Nanobody design against a Cyclobacteriaceae multi-sensor hybrid histidine kinase

Target sequence, possibly a single domain of the kinase: MDQGQKKLYNLVNLEEISGGSQEFINEMIKLFISQAEITIDGFNQAINKKDFATIRDLAHQIKPSIDNIKITTLMPIIREVERLAETEGTSENLALNIDTVNSELEIVIQQLQMELN

Starting nanobody, numbered sequentially along the chain: EVQLVESGGGLVQPGGSLRLSCVGSGRDIGNSVLGWYRQAPGQEPEFLARISSSGRTEYADSVKGRFTISRDLAKSTVYLQMDYLKPEDTAVYYCNAISASNFEQAWGQGTQVTVSS

In silico complex, binder last:
């Protein structure tokens, strides 16, 4: 099972500043999981309400976290969500990109939860 | 953009004390993980102390009992009280902040501490 699925993130940035503290790493992982869950729920509610400002804000707020733990496949998609929400919110591409972001975040959450055991 | 500025470094005799300050302009440090690090010439950077957004502290073994991290949220300032200083504490000291919300990281420019007779 684990052998056939590549991690979508890496923790090198957090490990470099951890000072050897697994407790610090675990706390940061938990903070990201919480942010990701809030973002998924927020995207789902906001797209149904056509609340494009909220979609833009959620996409904007999660970008530094995505960058910090190097979810490189997600970064261009989250940027497109932010752009479409700001300028072309009624585009069917916005909903499609949100579905992709949510699916990738779900996978990342599952992988990060395995780090915590 | 968030900026951190350290101060309080200087020359001190062995056995003496210094208090370092780090002021964060334009940042709510109450929602950040704050830390102190040092680097001596020709050495790798060393973690010293951390205070989480909830106020929990951690210390490197090399400084436990001698160094104390604290913060004053009203002044957006984090402190490192250094007691019983030794020549091997000579280094440039840096503060670091990581947002608990989005993992944005900032480093100060550093302040020199020299412990010598």
């Amino acid at each position: 099972m684990d052998q056939g699925q590549k991690k979508l993130y890496n923790l090198v940035n957090l490990e470099e500043i951890s000072g050897g503290s697994q407790e610090f790493i675990n706390e940061m992982i938990k903070l990201f999981i919480s942010q990701a869950e809030i973002t998924i729920d927020g995207f789902n509610q906001a797209i149904n309400k056509k609340d494009f400002a909220t979609i833009r804000d959620l996409a904007h707020q999660i970008k530094p976290s995505i960058d910090n733990i190097k979810i490189t496949t997600l970064m261009p998609i989250i940027r497109e969500v932010e752009r479409l929400a700001e300028t072309e919110g009624t585009s069917e591409n916005l909903a499609l990109n949100i579905d992709t972001v949510n699916s990738e975040l779900e996978i990342v959450i599952q992988q990060l939860q395995m780090e915590l055991n | 953009e968030v900026q951190l500025v350290e101060s309080g470094g200087g020359l001190v005799q062995p056995g003496g004390s210094l208090r370092l300050s780090c002021v964060g302009s334009g940042r709510d440090i109450g929602n950040s993980v704050l830390g102190w690090y040092r680097q001596a010439p020709g050495q790798e950077p060393e973690f010293l102390a951390r205070i989480s957004s909830s106020g929990r502290t951690e210390y490197a073994d090399s400084v436990k009992g001698r160094f104390t991290i604290s913060r004053d949220l009203a002044k957006s300032t984090v402190y490192l009280q250094m007691d019983y200083l030794k020549p091997e504490d000579t280094a440039v000291y840096y503060c670091n902040a990581i947002s608990a919300s989005n993992f944005e990281q900032a480093w100060g420019q550093g302040t020199q501490v020299t412990v010598s007779s």

Nothing here has been tested in the laboratory: all structures and all effects on binding are computed.

1. Problem: What happens when the nanobody's CDR3 takes Asn102 to Arg and Phe103 to Val? Solution: Computed binding goes down sharply, and the variant cannot be placed reliably on the target. In the starting design, Asn102 hydrogen-bonds to target Ser65, while Phe103 lies against target Met28, Leu31, Phe32, Ser65, Asn68 and Ile69. Valine may be too short for that largely hydrophobic patch, or arginine too long for its position. Both replacements are dropped.

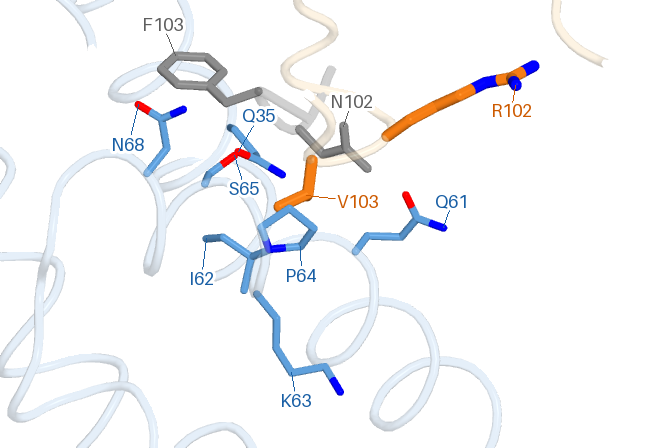
Asn102 to Arg and Phe103 to Val, overlaid on the earlier pose near target Pro64, Ser65 and Asn68, with old side chains gray, new ones orange and target residues blue. Each close-up shows one of several predicted models, with close polar atoms joined by dashes; some don't hold up in repeat predictions, and the text doesn't count them.

2. Problem: How does the nanobody fare with Gly30 to Ser and Val33 to Phe in CDR1, plus Asn102 to Ser and Glu104 to Ala in CDR3? Solution: The set is predicted to be harmless, but brings no gain. Phe33 keeps valine's contact with target Phe24 and adds Glu27, Met28 and Leu31. Ser102 trades the bonds to target Ser65 for one to Asn68, Ala104 leaves target Pro64, and position 30 stays off the interface. Gains and losses may cancel, and the starting design stays.

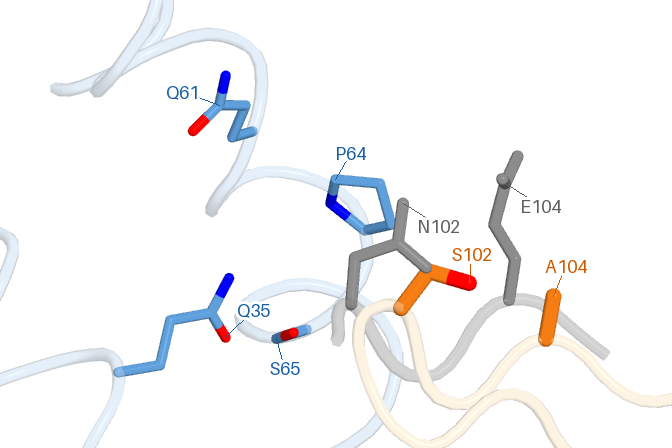
Asn102 to Ser and Glu104 to Ala, with target Gln61, Pro64 and Ser65.

3. Problem: What follows from Arg56 to Phe in CDR2 and Ala100 to Gly in CDR3? Solution: The variant is predicted to bind far more weakly and is discarded. Its position on the target becomes uncertain. Phenylalanine cannot form Arg56's salt bridge to target Glu23, and glycine may loosen the loop where Ala100 grazes target Leu31.

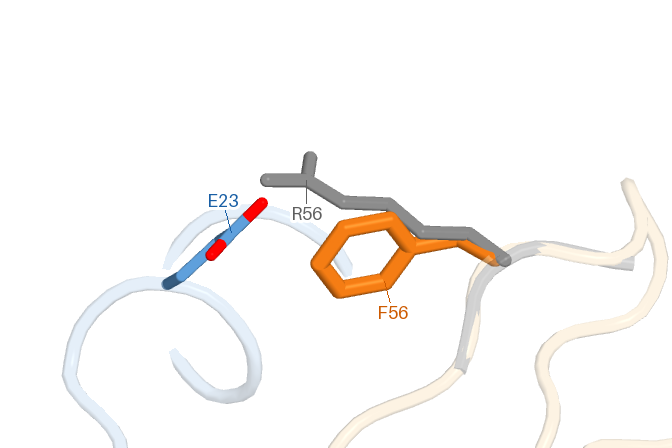
Arg56 to Phe, overlaid on the earlier pose beside target Glu23.

4. Problem: What is the effect of Arg50 to Trp, Arg56 to Asn, Ile98 to Ala and Ala100 to Tyr? Solution: Together they are predicted to impair binding severely, and none is kept. No dependable complex emerges. Arg50 in CDR2 normally hydrogen-bonds to the backbone of target Ile17 and Ser18, and Ile98 in CDR3 rests on Ile17, so the set may weaken two holds on one helix.

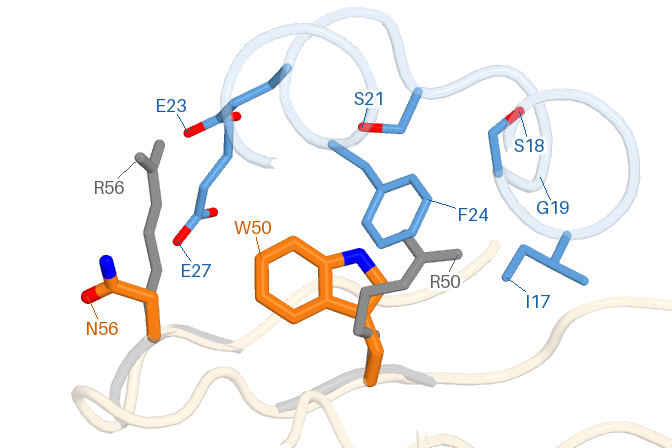
Arg50 to Trp and Arg56 to Asn, overlaid on the earlier pose near target Ile17, Ser18, Glu23 and Phe24.

5. Problem: What do Glu58 to Thr in CDR2 and Ser101 to His in CDR3 do? Solution: The pair is far inferior by the score and is set aside, with no clear binding geometry. Threonine removes a negative charge near target Glu23, but may not reach target Ser21, Glu58's hydrogen-bond partner. Ser101 bonds to target Gln35 through its backbone, which a bulkier side chain could displace.

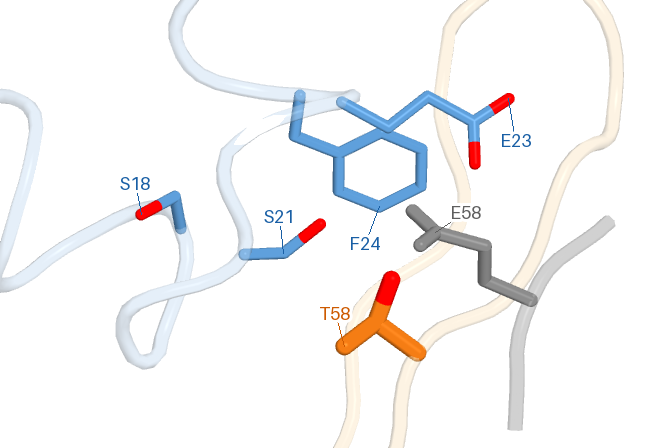
Glu58 to Thr, with target Ser21, Glu23 and Phe24.

6. Problem: How do Glu58 to Trp and, in CDR3, Gln105 to Asn affect the design? Solution: Computed binding goes down steeply, so both are dropped. The model finds no convincing placement. Gln105 only brushes target Ile17, which suggests, without establishing it, that the greater cost is putting a large ring where Glu58 bonds to target Ser21.

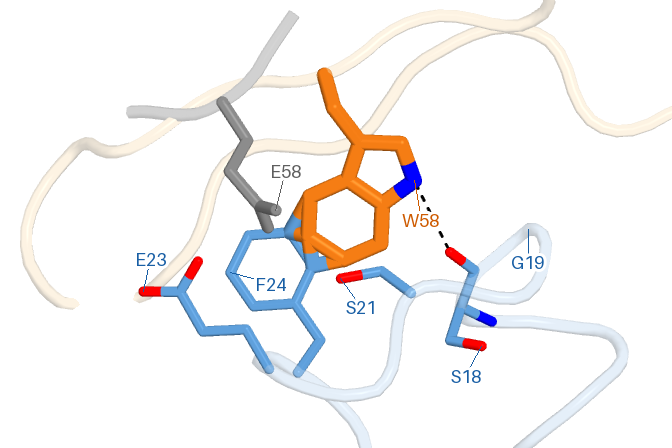
Glu58 to Trp, with target Gly19, Ser21 and Glu23.

7. Problem: What if CDR3 takes Ala100 to Lys, Ser101 to Val, Asn102 to Arg and Glu104 to Asp? Solution: This is predicted to be very harmful and is not adopted. The originals meet target Leu31, Gln35, Pro64 and Ser65, whereas the variant has no trustworthy pose. Arg102 recurs from step 1, again with other replacements, so its own effect is unknown.

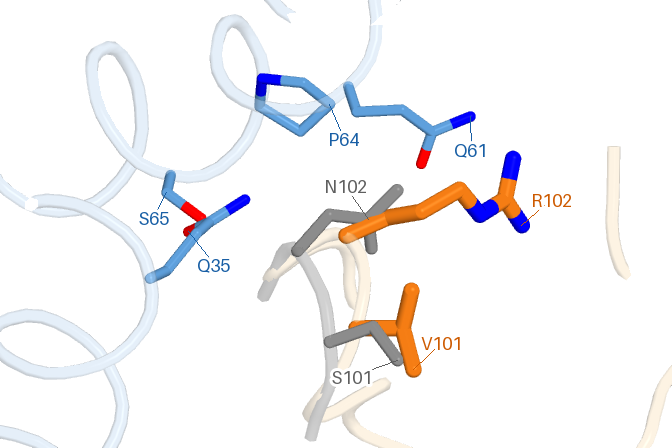
Ser101 to Val and Asn102 to Arg, overlaid on the earlier pose near target Gln35, Pro64 and Ser65.

8. Problem: What comes of pairing Glu58 to Thr with Gln105 to Val? Solution: The nanobody is predicted to bind much more weakly, and the pair is rejected. Its docking is again uncertain. All three variants at position 58 fare badly, hinting that the bond to target Ser21 outweighs any repulsion from Glu23, though each carries a second replacement.

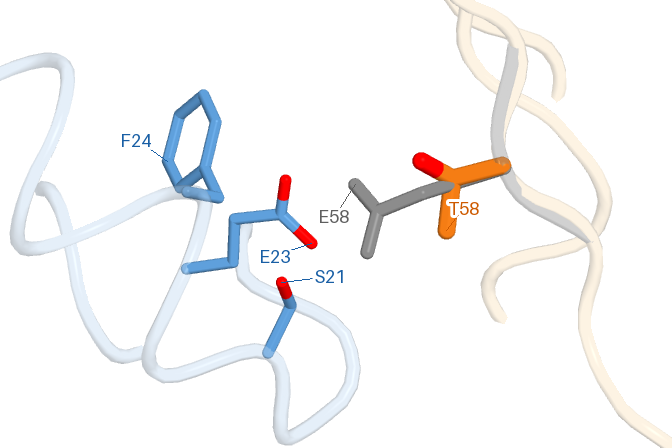
Glu58 to Thr, overlaid on the earlier pose near target Ser21 and Glu23.

9. Problem: Where do Arg50 to His and Ser101 to Asp lead? Solution: Computed binding goes down by a wide margin, and neither is retained. The complex is too uncertain to read. Histidine probably lacks arginine's reach to the backbone of target Ile17 and Ser18, while aspartate adds a charge near target Gln35.

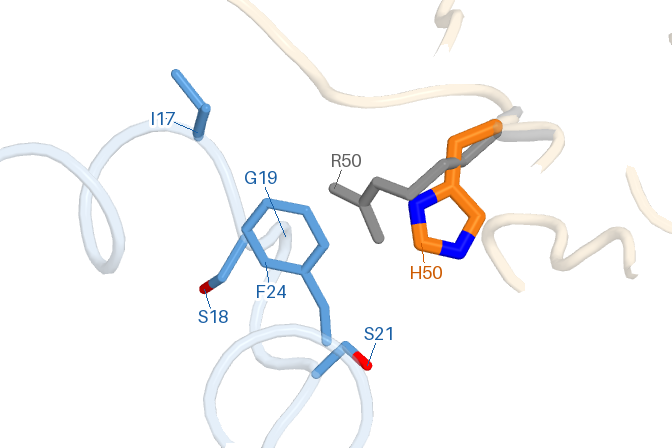
Arg50 to His, overlaid on the earlier pose near target Ile17, Ser18 and Phe24.

10. Problem: What results from Ser101 to Tyr with Asn102 to Ser? Solution: The variant is greatly inferior by the score and is discarded, having no well-defined pose. Ser102 is tolerated in step 2, albeit in different company, so suspicion falls on tyrosine's bulk where the loop meets target Gln35.

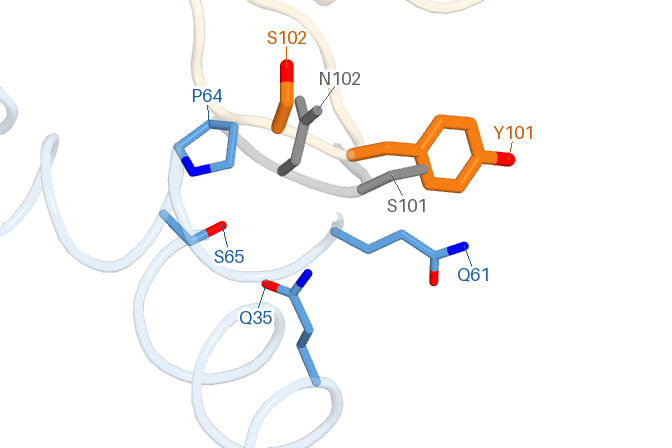
Ser101 to Tyr and Asn102 to Ser, with target Gln35, Pro64 and Ser65.

11. Problem: How does CDR3 respond to Ala100 to Trp and Asn102 to Val? Solution: These are predicted to impair binding heavily and are dropped. No reliable arrangement is found. Tryptophan may crowd target Leu31, and branched valine may disturb the backbone that bonds to target Ser65.

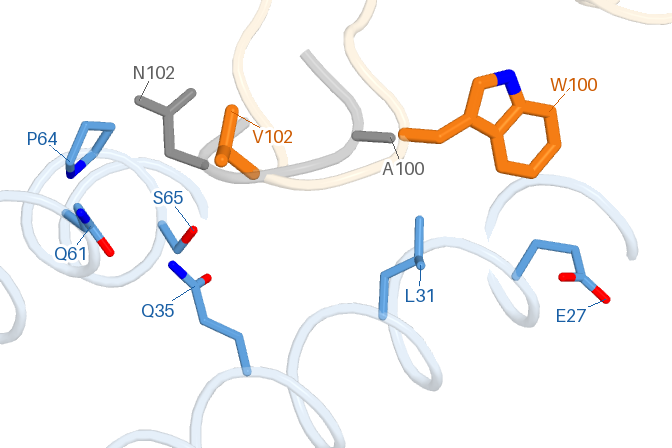
Ala100 to Trp and Asn102 to Val, with target Leu31, Pro64 and Ser65.

12. Problem: What do Arg56 to Tyr and Ala100 to Phe bring? Solution: They are predicted to be strongly harmful, and the best design so far is unchanged. The variant's placement is doubtful. Tyrosine lacks the charge that pairs with target Glu23, and a ring at 100 again accompanies a large loss, perhaps because room beside target Leu31 is limited.

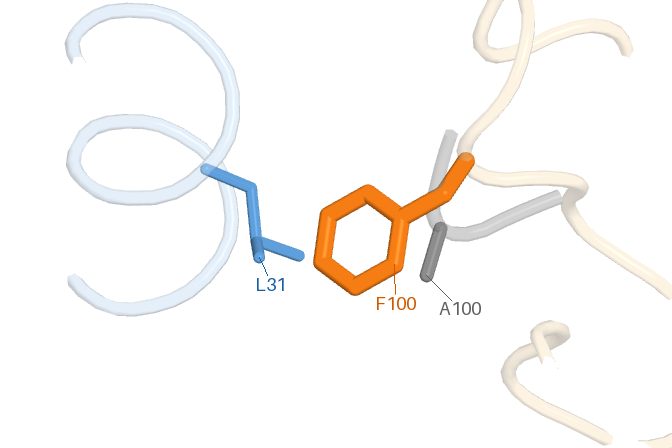
Ala100 to Phe, overlaid on the earlier pose beside target Leu31.

13. Problem: What happens with Arg50 to Gln and Ser52 to Phe in CDR2? Solution: Computed binding goes far down, and both are abandoned. No credible complex appears. Glutamine can donate hydrogen bonds, but may fall short of the target backbone that Arg50 reaches. Phenylalanine also adds bulk where Ser52 skims target Glu27.

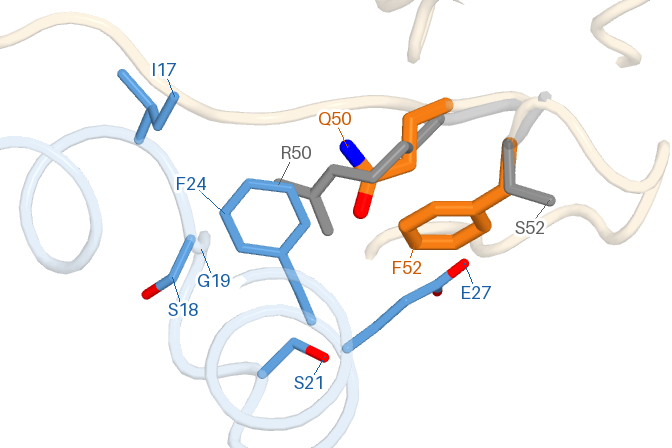
Arg50 to Gln and Ser52 to Phe, overlaid on the earlier pose near target Ile17, Ser18 and Glu27.

14. Problem: What is the effect of Phe103 to Leu and Gln105 to Met in CDR3? Solution: The variant is predicted to bind more tightly and becomes the best design so far. Leu103 gives up target Met28 and Ile69 but keeps Leu31, Phe32, Ser65 and the backbone bond to Asn68. Met105 settles against target Ile17, which glutamine only brushed, and the nanobody's Asn102 gains a hydrogen bond to the backbone of target Gln61. Better hydrophobic packing is a plausible reason, though neither replacement is tested alone.

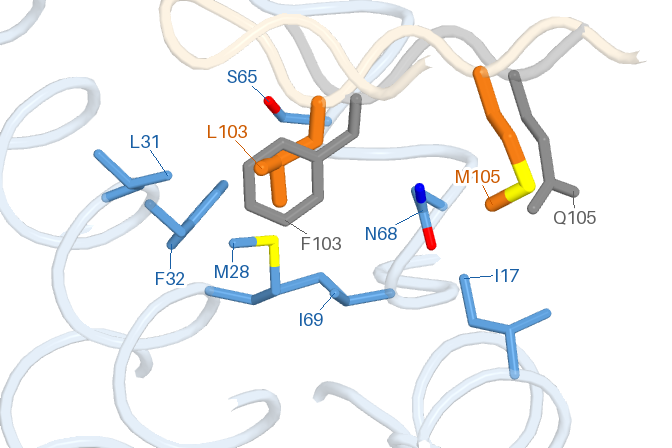
Phe103 to Leu and Gln105 to Met, with target Ile17, Leu31, Phe32 and Asn68.

15. Problem: Building on that design, what do Ile29 to Leu and Asn31 to Ser in CDR1, Gly55 to Asp in CDR2 and Ala100 to Thr do? Solution: They are predicted to be helpful, and all four carry forward. Thr100 rests on target Leu31, as alanine does after step 14. The other three make no lasting target contact before or after, so the contacts do not explain the gain.

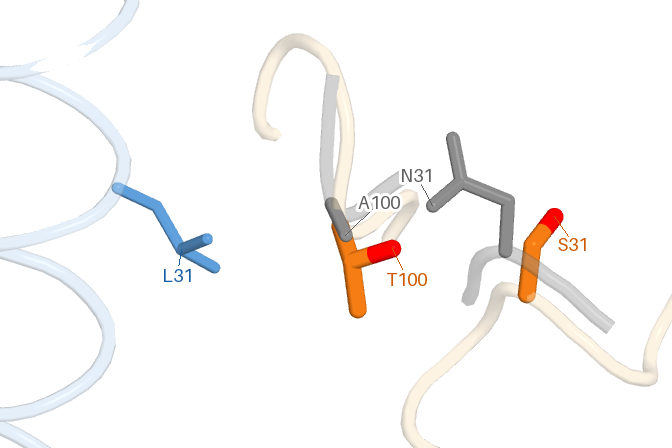
Asn31 to Ser and Ala100 to Thr, with target Leu31.

16. Problem: What follows from adding Val33 to Glu and Arg56 to Lys? Solution: Computed binding goes up, and both are kept. Glu33 lies against target Phe24, which valine by now only grazes. Lys56 gives up the salt bridge, lately made with target Glu27, so that bridge seems dispensable here. The nanobody's Ile98 exchanges target Phe24 for Met28, and Met105 adds target Asn13. This repacking may account for the gain.

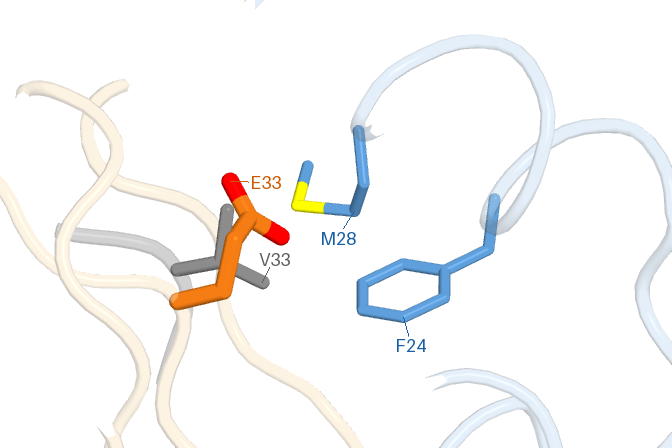
Val33 to Glu, with target Phe24 and Met28.

The best design overall combines steps 14, 15 and 16. It is predicted to bind far more tightly than the start, with a confidently modelled interface.

Final nanobody: EVQLVESGGGLVQPGGSLRLSCVGSGRDLGSSELGWYRQAPGQEPEFLARISSSDKTEYADSVKGRFTISRDLAKSTVYLQMDYLKPEDTAVYYCNAISTSNLEMAWGQGTQVTVSS

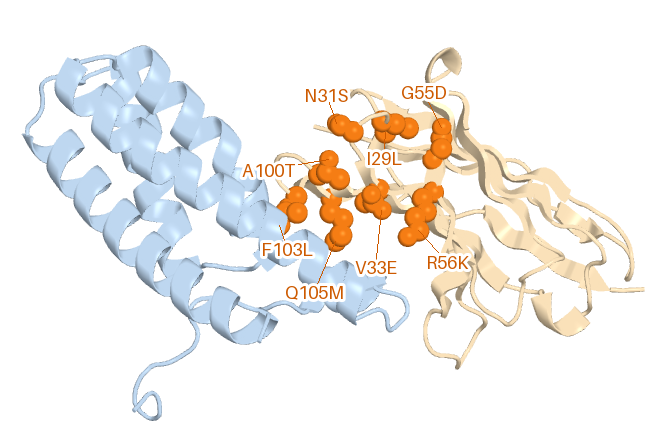
The final complex, with the target pale blue, the nanobody pale orange and side chains that differ from the start as orange spheres.

The predictions favor a binder that grips two parts of this target. Around target Ile17, they favor nonpolar packing from Tyr37, Ile98, Met105 and Trp107, with Tyr37 and Arg50 hydrogen-bonding to the target backbone. Nearby, the nanobody's Phe47 covers target Gly19, and its Arg50 and Glu33 cover Phe24. At target Met28, Phe32, Ser65 and Asn68, they favor a sizeable hydrophobic side chain at binder position 103, leucine in the best design. Beside it, Asn102 bonds to target Ser65, Glu104 rests on Pro64, and a small residue at 100 meets Leu31.

The predictions weigh against replacing the nanobody's Arg50, Glu58 or Ser101, against glycine or large side chains at 100, and against arginine at 102. At 56, only positively charged residues appear in favored designs, even without a salt bridge. Every step combines replacements, so these are patterns rather than isolated effects.